The target is Fusaric acid biosynthesis protein 2 from Gibberella moniliformis.

Target sequence: MASELKEYLVIIPDLPDVLAKRQVLLKPHNQDAAPLVKAGRVPFFGSTLAHHSAEGQQVAENGTVMIIKAESEEEIKEIIRKDIFTIEGVWDFGRLSIWPFKSK

Starting nanobody, numbered sequentially along the chain: EVQLVESGGGVVQPGRSLRLSCAASGFEIIYYRTHWVRQAPGKGLEWIGNIRLGGITNYNPSLKSLVTISRDDSTNTLYLQMNSLRAEDTAIYYCARGVGPDGRLSDLEYWGKGTLVTVSS

All structures and effects on binding described here are computed predictions, not measurements.

## Round 1: Arg52→His

The first edit is Arg52→His in the binder's CDR2. The starting design has no reliable placement on the target, so the arginine has no assignable partners. The modelled interface deteriorates, and the start remains the running best. The variant cannot be placed reliably either, leaving no contacts to explain the result.

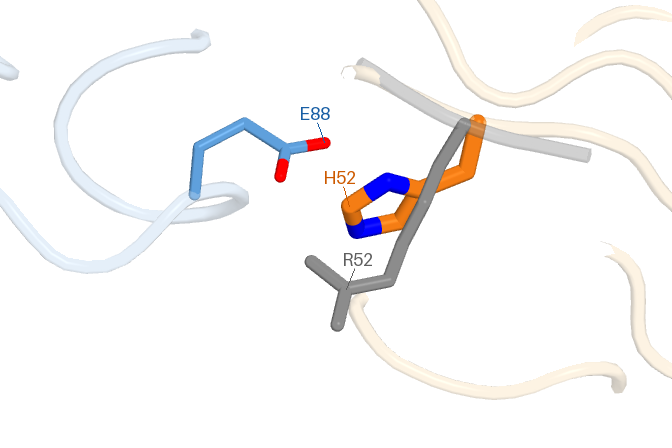
Arg52→His near target Glu88, with the old side chain in gray, the new one in orange and target residues in blue. Throughout, dashed lines are the polar contacts of just the one model drawn; only those that persist from model to model count as bonds in the text.

## Round 2: Leu53→Lys

Leu53→Lys puts a positive charge at the next CDR2 position, whose contacts are equally undefined. Again the modelled interface deteriorates, and the edit is dropped. The pose stays uncertain, so a preference for a hydrophobic side chain here is only a tentative reading.

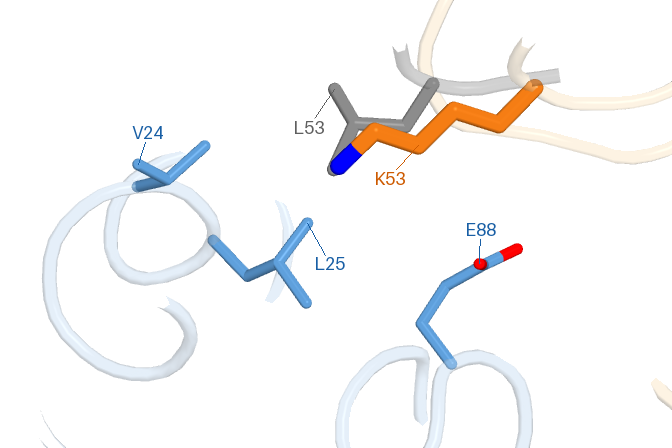
Leu53→Lys with target Val24, Leu25 and Glu88.

## Round 3: Tyr32→Trp

In CDR1, Tyr32→Trp enlarges an aromatic residue that has no established contacts. The modelled interface improves, making this the running best. The binder now adopts a defined pose, with Trp32 against target Asp32 and Ile84. The larger ring may reach these two helical residues more readily than tyrosine does.

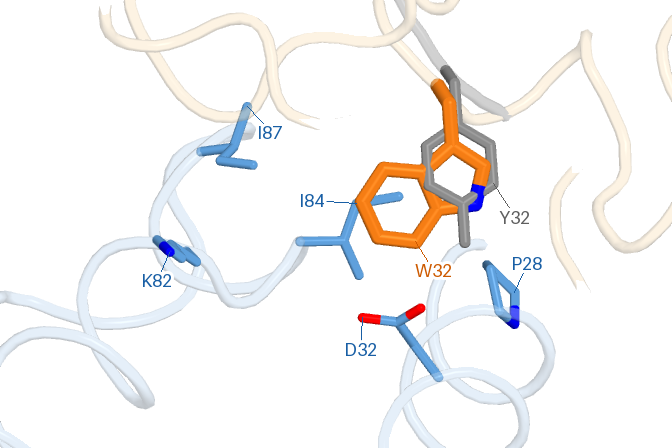
Tyr32→Trp among target Pro28, Asp32, Lys82, Ile84 and Ile87.

## Round 4: Arg33→Trp

Arg33→Trp replaces a CDR1 arginine that forms a salt bridge with target Glu88, rests against Ile87 and hydrogen-bonds to the Ile87 backbone. The modelled interface deteriorates sharply, so Arg33 stays. The variant has no dependable pose. A bulky, rigid ring may fit poorly where the flexible arginine lies.

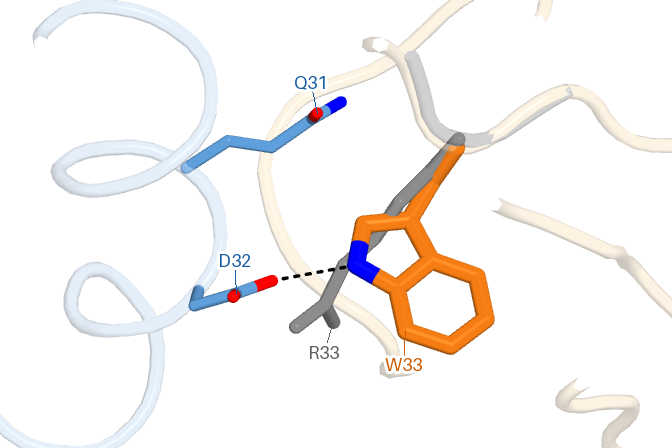
Arg33→Trp with target Gln31 and Asp32, the old binder overlaid on the new pose.

## Round 5: Arg33→His

Arg33→His substitutes a smaller ring for the same arginine beside target Ile87 and Glu88. A large deterioration of the modelled interface follows, and the edit is discarded. The binder's placement is again unresolved. Histidine is short and mostly neutral, and this design may depend on arginine's contacts or simply accommodate rings poorly here.

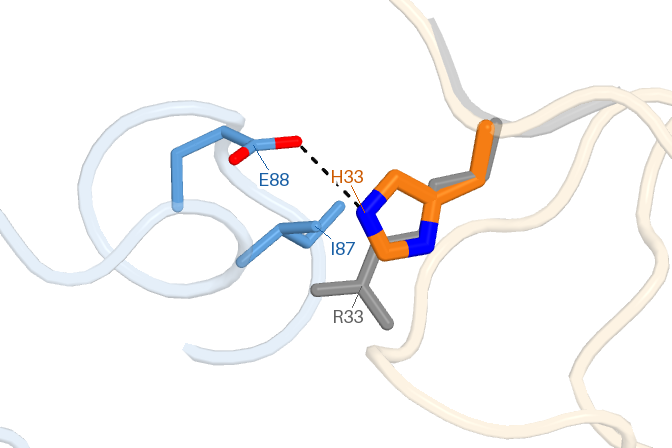
Arg33→His beside target Ile87 and Glu88.

## Round 6: Tyr31→Met

Tyr31→Met changes the CDR1 residue that lies against target Pro28. The modelled interface deteriorates severely, and Tyr31 is retained. With methionine, no trustworthy pose emerges. Aromatic faces often stack well on proline, and a flexible chain probably cannot supply the same flat surface.

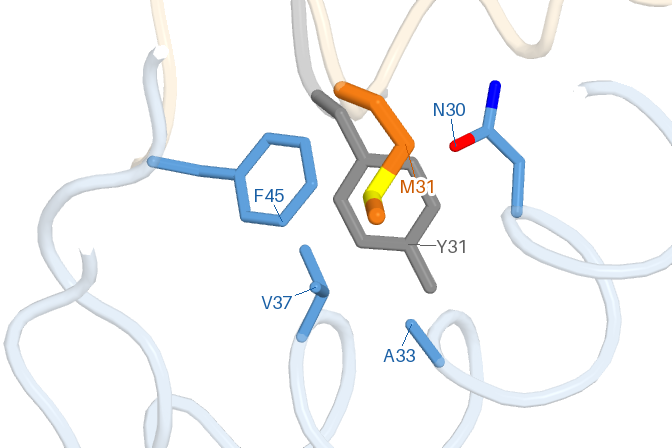
Tyr31→Met with target Asn30, Ala33, Val37 and Phe45, the old binder overlaid on the new pose.

## Round 7: Val99→Leu

In CDR3, Val99→Leu lengthens a side chain that touches target Lys82 and Ile87. The modelled interface deteriorates, leaving the running best as it is. Leucine keeps both partners, but binder Leu53 loses contact with target Glu88. This hints at a small shift of the binder that costs packing elsewhere.

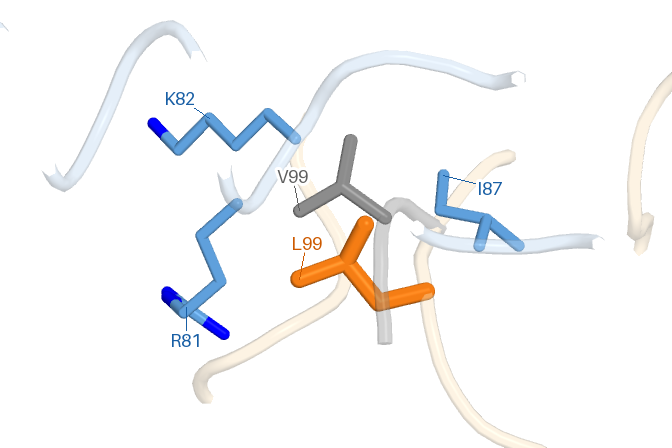
Val99→Leu with target Arg81, Lys82 and Ile87.

## Round 8: Asp107→Trp

Asp107→Trp removes the CDR3 carboxylate that pairs with target Arg81. The modelled interface deteriorates greatly, and Asp107 stays. The variant cannot be positioned with confidence. Either the lost salt bridge or the bulk of the indole could be responsible, and this edit does not separate the two.

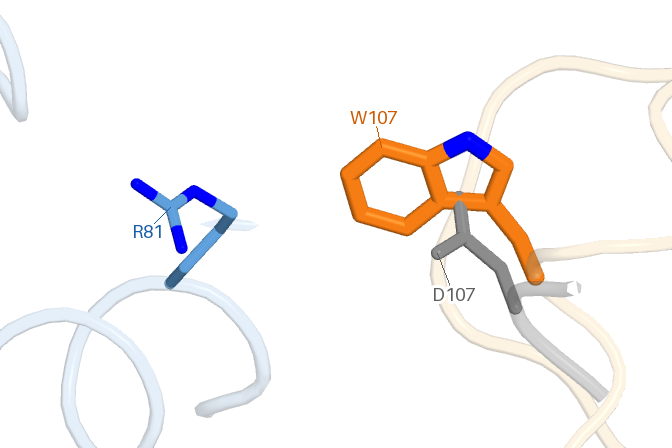
Asp107→Trp beside target Arg81.

## Round 9: Val99→His

Val99→His brings a polar ring to the position touching target Lys82 and Ile87. The result is a deterioration of the modelled interface, so valine is kept. The pose becomes uncertain, and no contacts are available to show why.

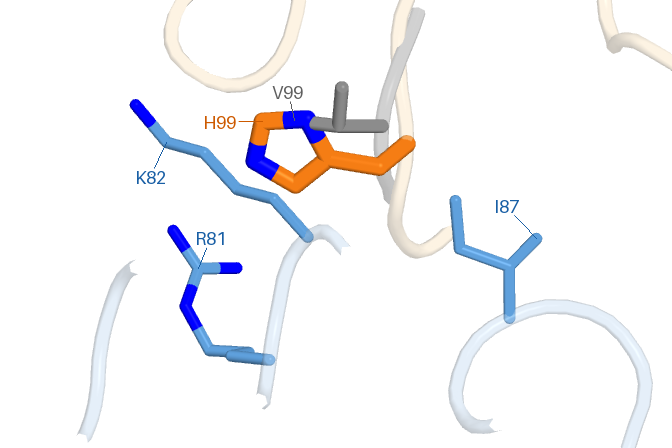
Val99→His with target Arg81, Lys82 and Ile87.

## Round 10: Leu53→Phe

Leu53→Phe alters the CDR2 residue resting on target Glu88. The modelled interface improves, and Phe53 joins Trp32 in the running best. The ring keeps the Glu88 contact and also reaches target Val24 and Leu25. Covering this hydrophobic patch is the likely benefit, consistent with lysine's poor showing. Elsewhere, binder Glu109 meets target Lys82, while binder Arg104 comes near target Arg81, a potentially repulsive pairing.

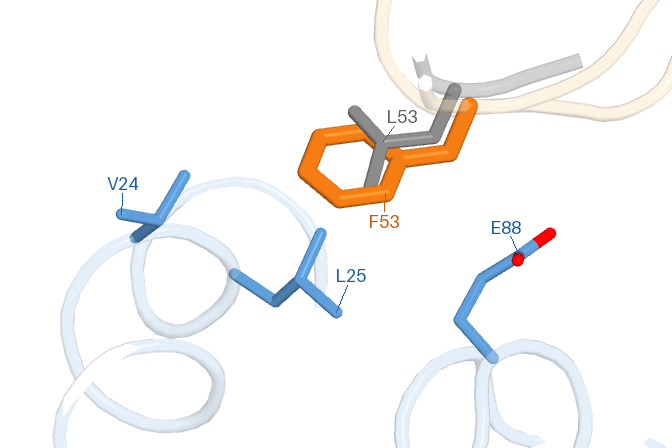
Leu53→Phe with target Val24, Leu25 and Glu88.

## Round 11: Trp32→Arg

Trp32→Arg exchanges the CDR1 indole, which now contacts target Pro28, Asp32 and Ile84, for a long, charged side chain. With it the modelled interface improves, and the running best now carries Arg32 and Phe53. The arginine still lies against Ile84, while forming a salt bridge with target Asp32 and a hydrogen bond to the Pro28 backbone. It probably suits this mixed surface because it combines nonpolar packing with a tip that satisfies nearby oxygen atoms.

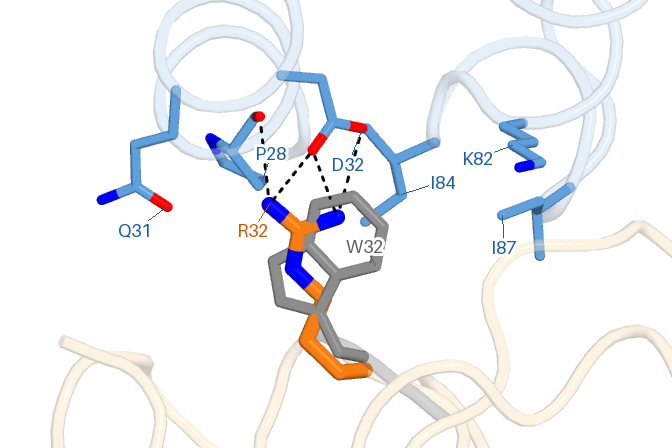
Trp32→Arg among target Pro28, Gln31, Asp32, Lys82, Ile84 and Ile87.

## Round 12: Val99→Gln

Val99→Gln puts an amide in place of a valine that, in the running best, leans on target Lys82. The modelled interface is essentially unchanged, and the edit is not carried forward. Glutamine only grazes target Asp32, Lys82 and Ile87, suggesting that valine's packing contributes little in this design.

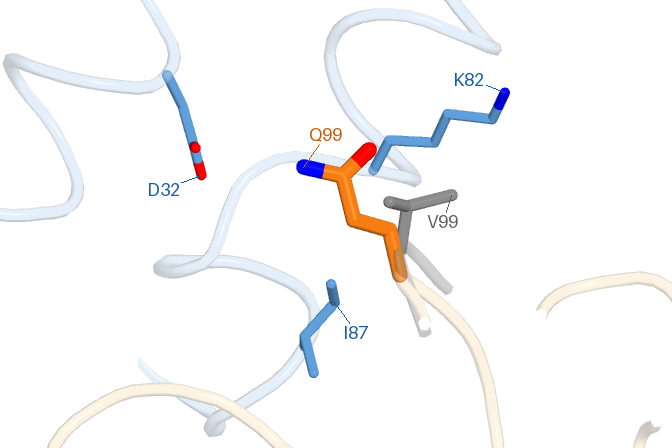
Val99→Gln with target Asp32, Lys82 and Ile87.

## Round 13: Arg33→Asn

Arg33→Asn shortens and neutralizes the residue engaging target Ile87 and Glu88. The modelled interface holds steady, and the running best keeps arginine. Asparagine makes no lasting contact, but binder Glu28 gains a hydrogen bond to target Gln31, and binder Arg52 gains one to the Ile87 backbone. These may compensate. The contrast with rounds 4 and 5 could reflect either the absence of a ring or the support of Arg32 and Phe53.

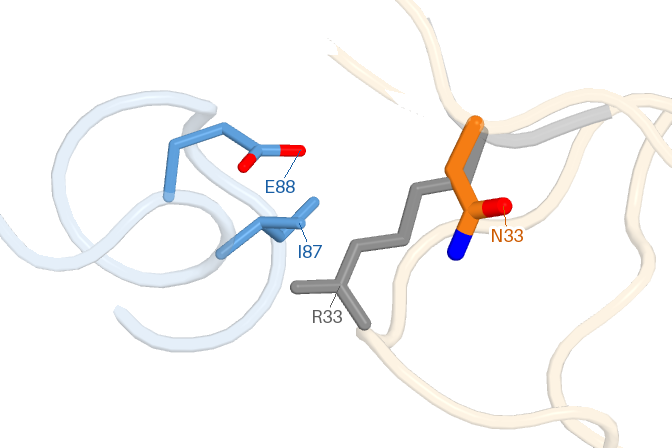
Arg33→Asn beside target Ile87 and Glu88.

## Round 14: Pro101→Arg

Pro101→Arg changes a CDR3 proline with no consistent target partner. There is no appreciable change in the modelled interface, and proline stays. The arginine merely brushes target Ile87, so it probably lies too far out to help. New contacts from binder Tyr31 to target Val24 and from binder Arg32 to target Pro28 bring no net gain.

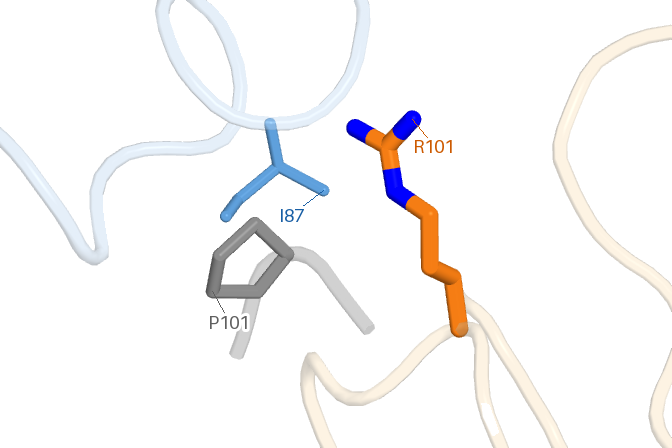
Pro101→Arg near target Ile87, the old binder overlaid on the new pose.

## Round 15: Glu28→Trp

Glu28→Trp replaces the CDR1 glutamate that forms a salt bridge with target Lys27. The modelled interface stays about level, so the edit is set aside. Tryptophan lies along Lys27 and Gln31, and target Gln31 gains hydrogen bonds with binder Arg32 and the backbone of binder Gly26. These contacts seem to balance the lost charge pair.

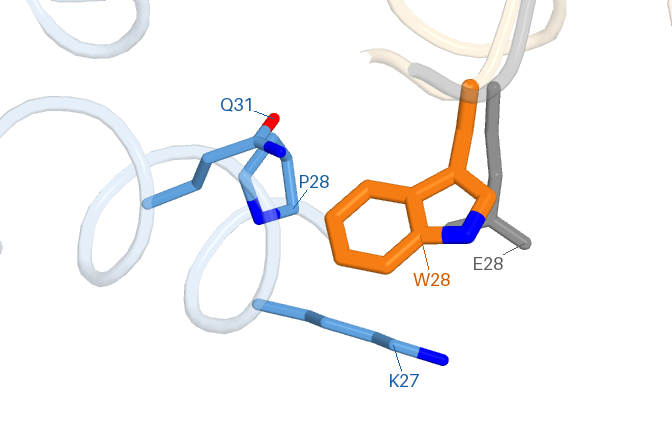
Glu28→Trp with target Lys27, Pro28 and Gln31.

## Round 16: Pro101→Ile

Pro101→Ile swaps the same unengaged proline for a branched hydrophobic residue. The modelled interface deteriorates slightly, and the edit is dropped. Isoleucine finds no stable partner either, although binder Arg32 adds packing against target Pro28 and a hydrogen bond to Gln31. The contacts do not account for the small decline.

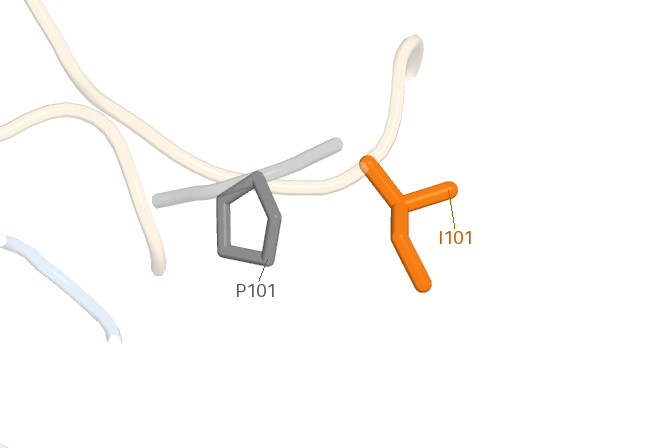
Pro101→Ile with the old binder overlaid on the new pose and no target residue close enough to draw.

## Round 17: Arg33→Lys

Arg33→Lys keeps the positive charge at the position contacting target Ile87 and Glu88. The modelled interface is much the same, and Arg33 remains. Lysine makes only glancing contact with both residues, while binder Pro101 settles against target Thr86. As with asparagine, this design appears able to spare arginine's interactions.

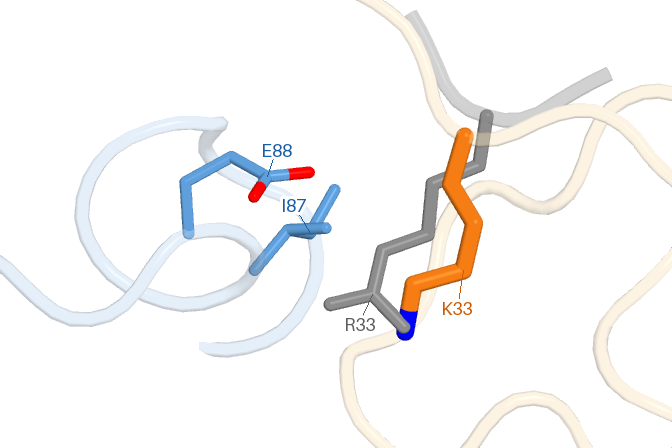
Arg33→Lys beside target Ile87 and Glu88.

## Round 18: Val99→Tyr

Val99→Tyr introduces a large aromatic where valine touches target Lys82. The modelled interface neither improves nor deteriorates noticeably, and valine is retained. Tyrosine contacts both Lys82 and Ile87. Size alone is therefore unlikely to explain the leucine and histidine results, which come from an earlier and perhaps more fragile design.

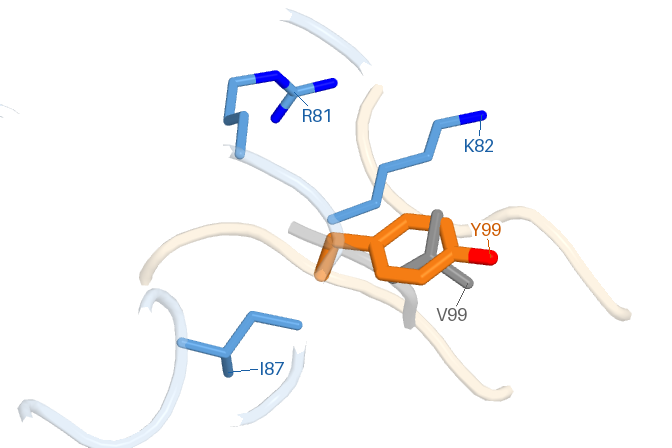
Val99→Tyr with target Arg81, Lys82 and Ile87.

## Round 19: Asp107→Tyr

Asp107→Tyr replaces the acidic partner of target Arg81. The modelled interface shows little change, and the running best stands. Tyrosine has no persistent target contact, so the salt bridge seems dispensable here. The large loss in round 8 may be specific to tryptophan or to the design lacking Arg32 and Phe53.

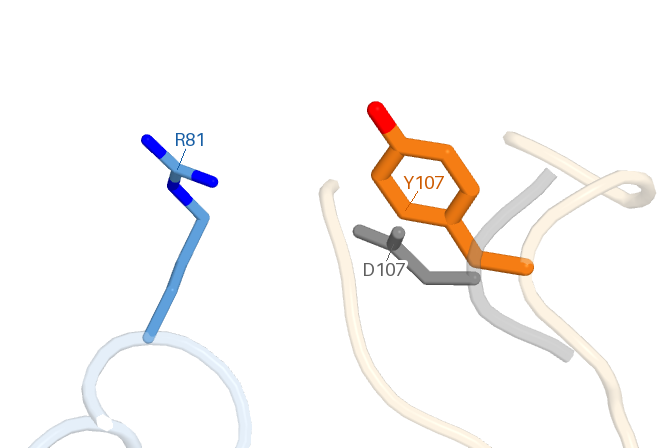
Asp107→Tyr beside target Arg81.

## The overall best design

Final sequence: EVQLVESGGGVVQPGRSLRLSCAASGFEIIYRRTHWVRQAPGKGLEWIGNIRFGGITNYNPSLKSLVTISRDDSTNTLYLQMNSLRAEDTAIYYCARGVGPDGRLSDLEYWGKGTLVTVSS

The best design is the one from round 11, which differs from the start by Tyr32→Arg/Leu53→Phe. Its modelled interface improves greatly on the starting one, though the prediction is only moderately confident.

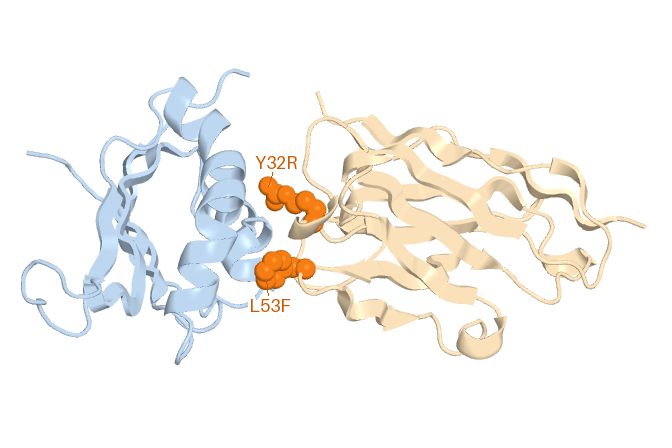
The whole final complex, with the target in pale blue, the binder in pale orange and the side chains from Tyr32→Arg/Leu53→Phe as orange spheres.

## What this target wants from a binder

The predictions favor an interface carried by binder positions 31, 32 and 53. Position 32 does best with arginine, which is long enough to pack against target Ile84 while engaging Asp32 and the Pro28 backbone. Position 53 favors a hydrophobic aromatic that covers target Val24 and Leu25. Tyr31 lies on target Leu25 and Pro28 and is worth keeping, although methionine is the only alternative tried.

Around this core, binder Arg33 and Arg52 pair with target Glu88, binder Glu28 with target Lys27, and binder Asp107 with target Arg81. Once Arg32 and Phe53 are present, the bridges from positions 28, 33 and 107 can each be given up with little predicted cost, but their combined loss is untested. In that setting position 99 accepts valine, glutamine or tyrosine beside target Lys82, and neither edit at 101 helps.

The predictions weigh most heavily against methionine at 31, tryptophan or histidine at 33, and tryptophan at 107. They also disfavor histidine at 52, lysine at 53, and leucine or histidine at 99. All these warnings come from designs without Arg32 and Phe53, so their size may differ once that core is in place.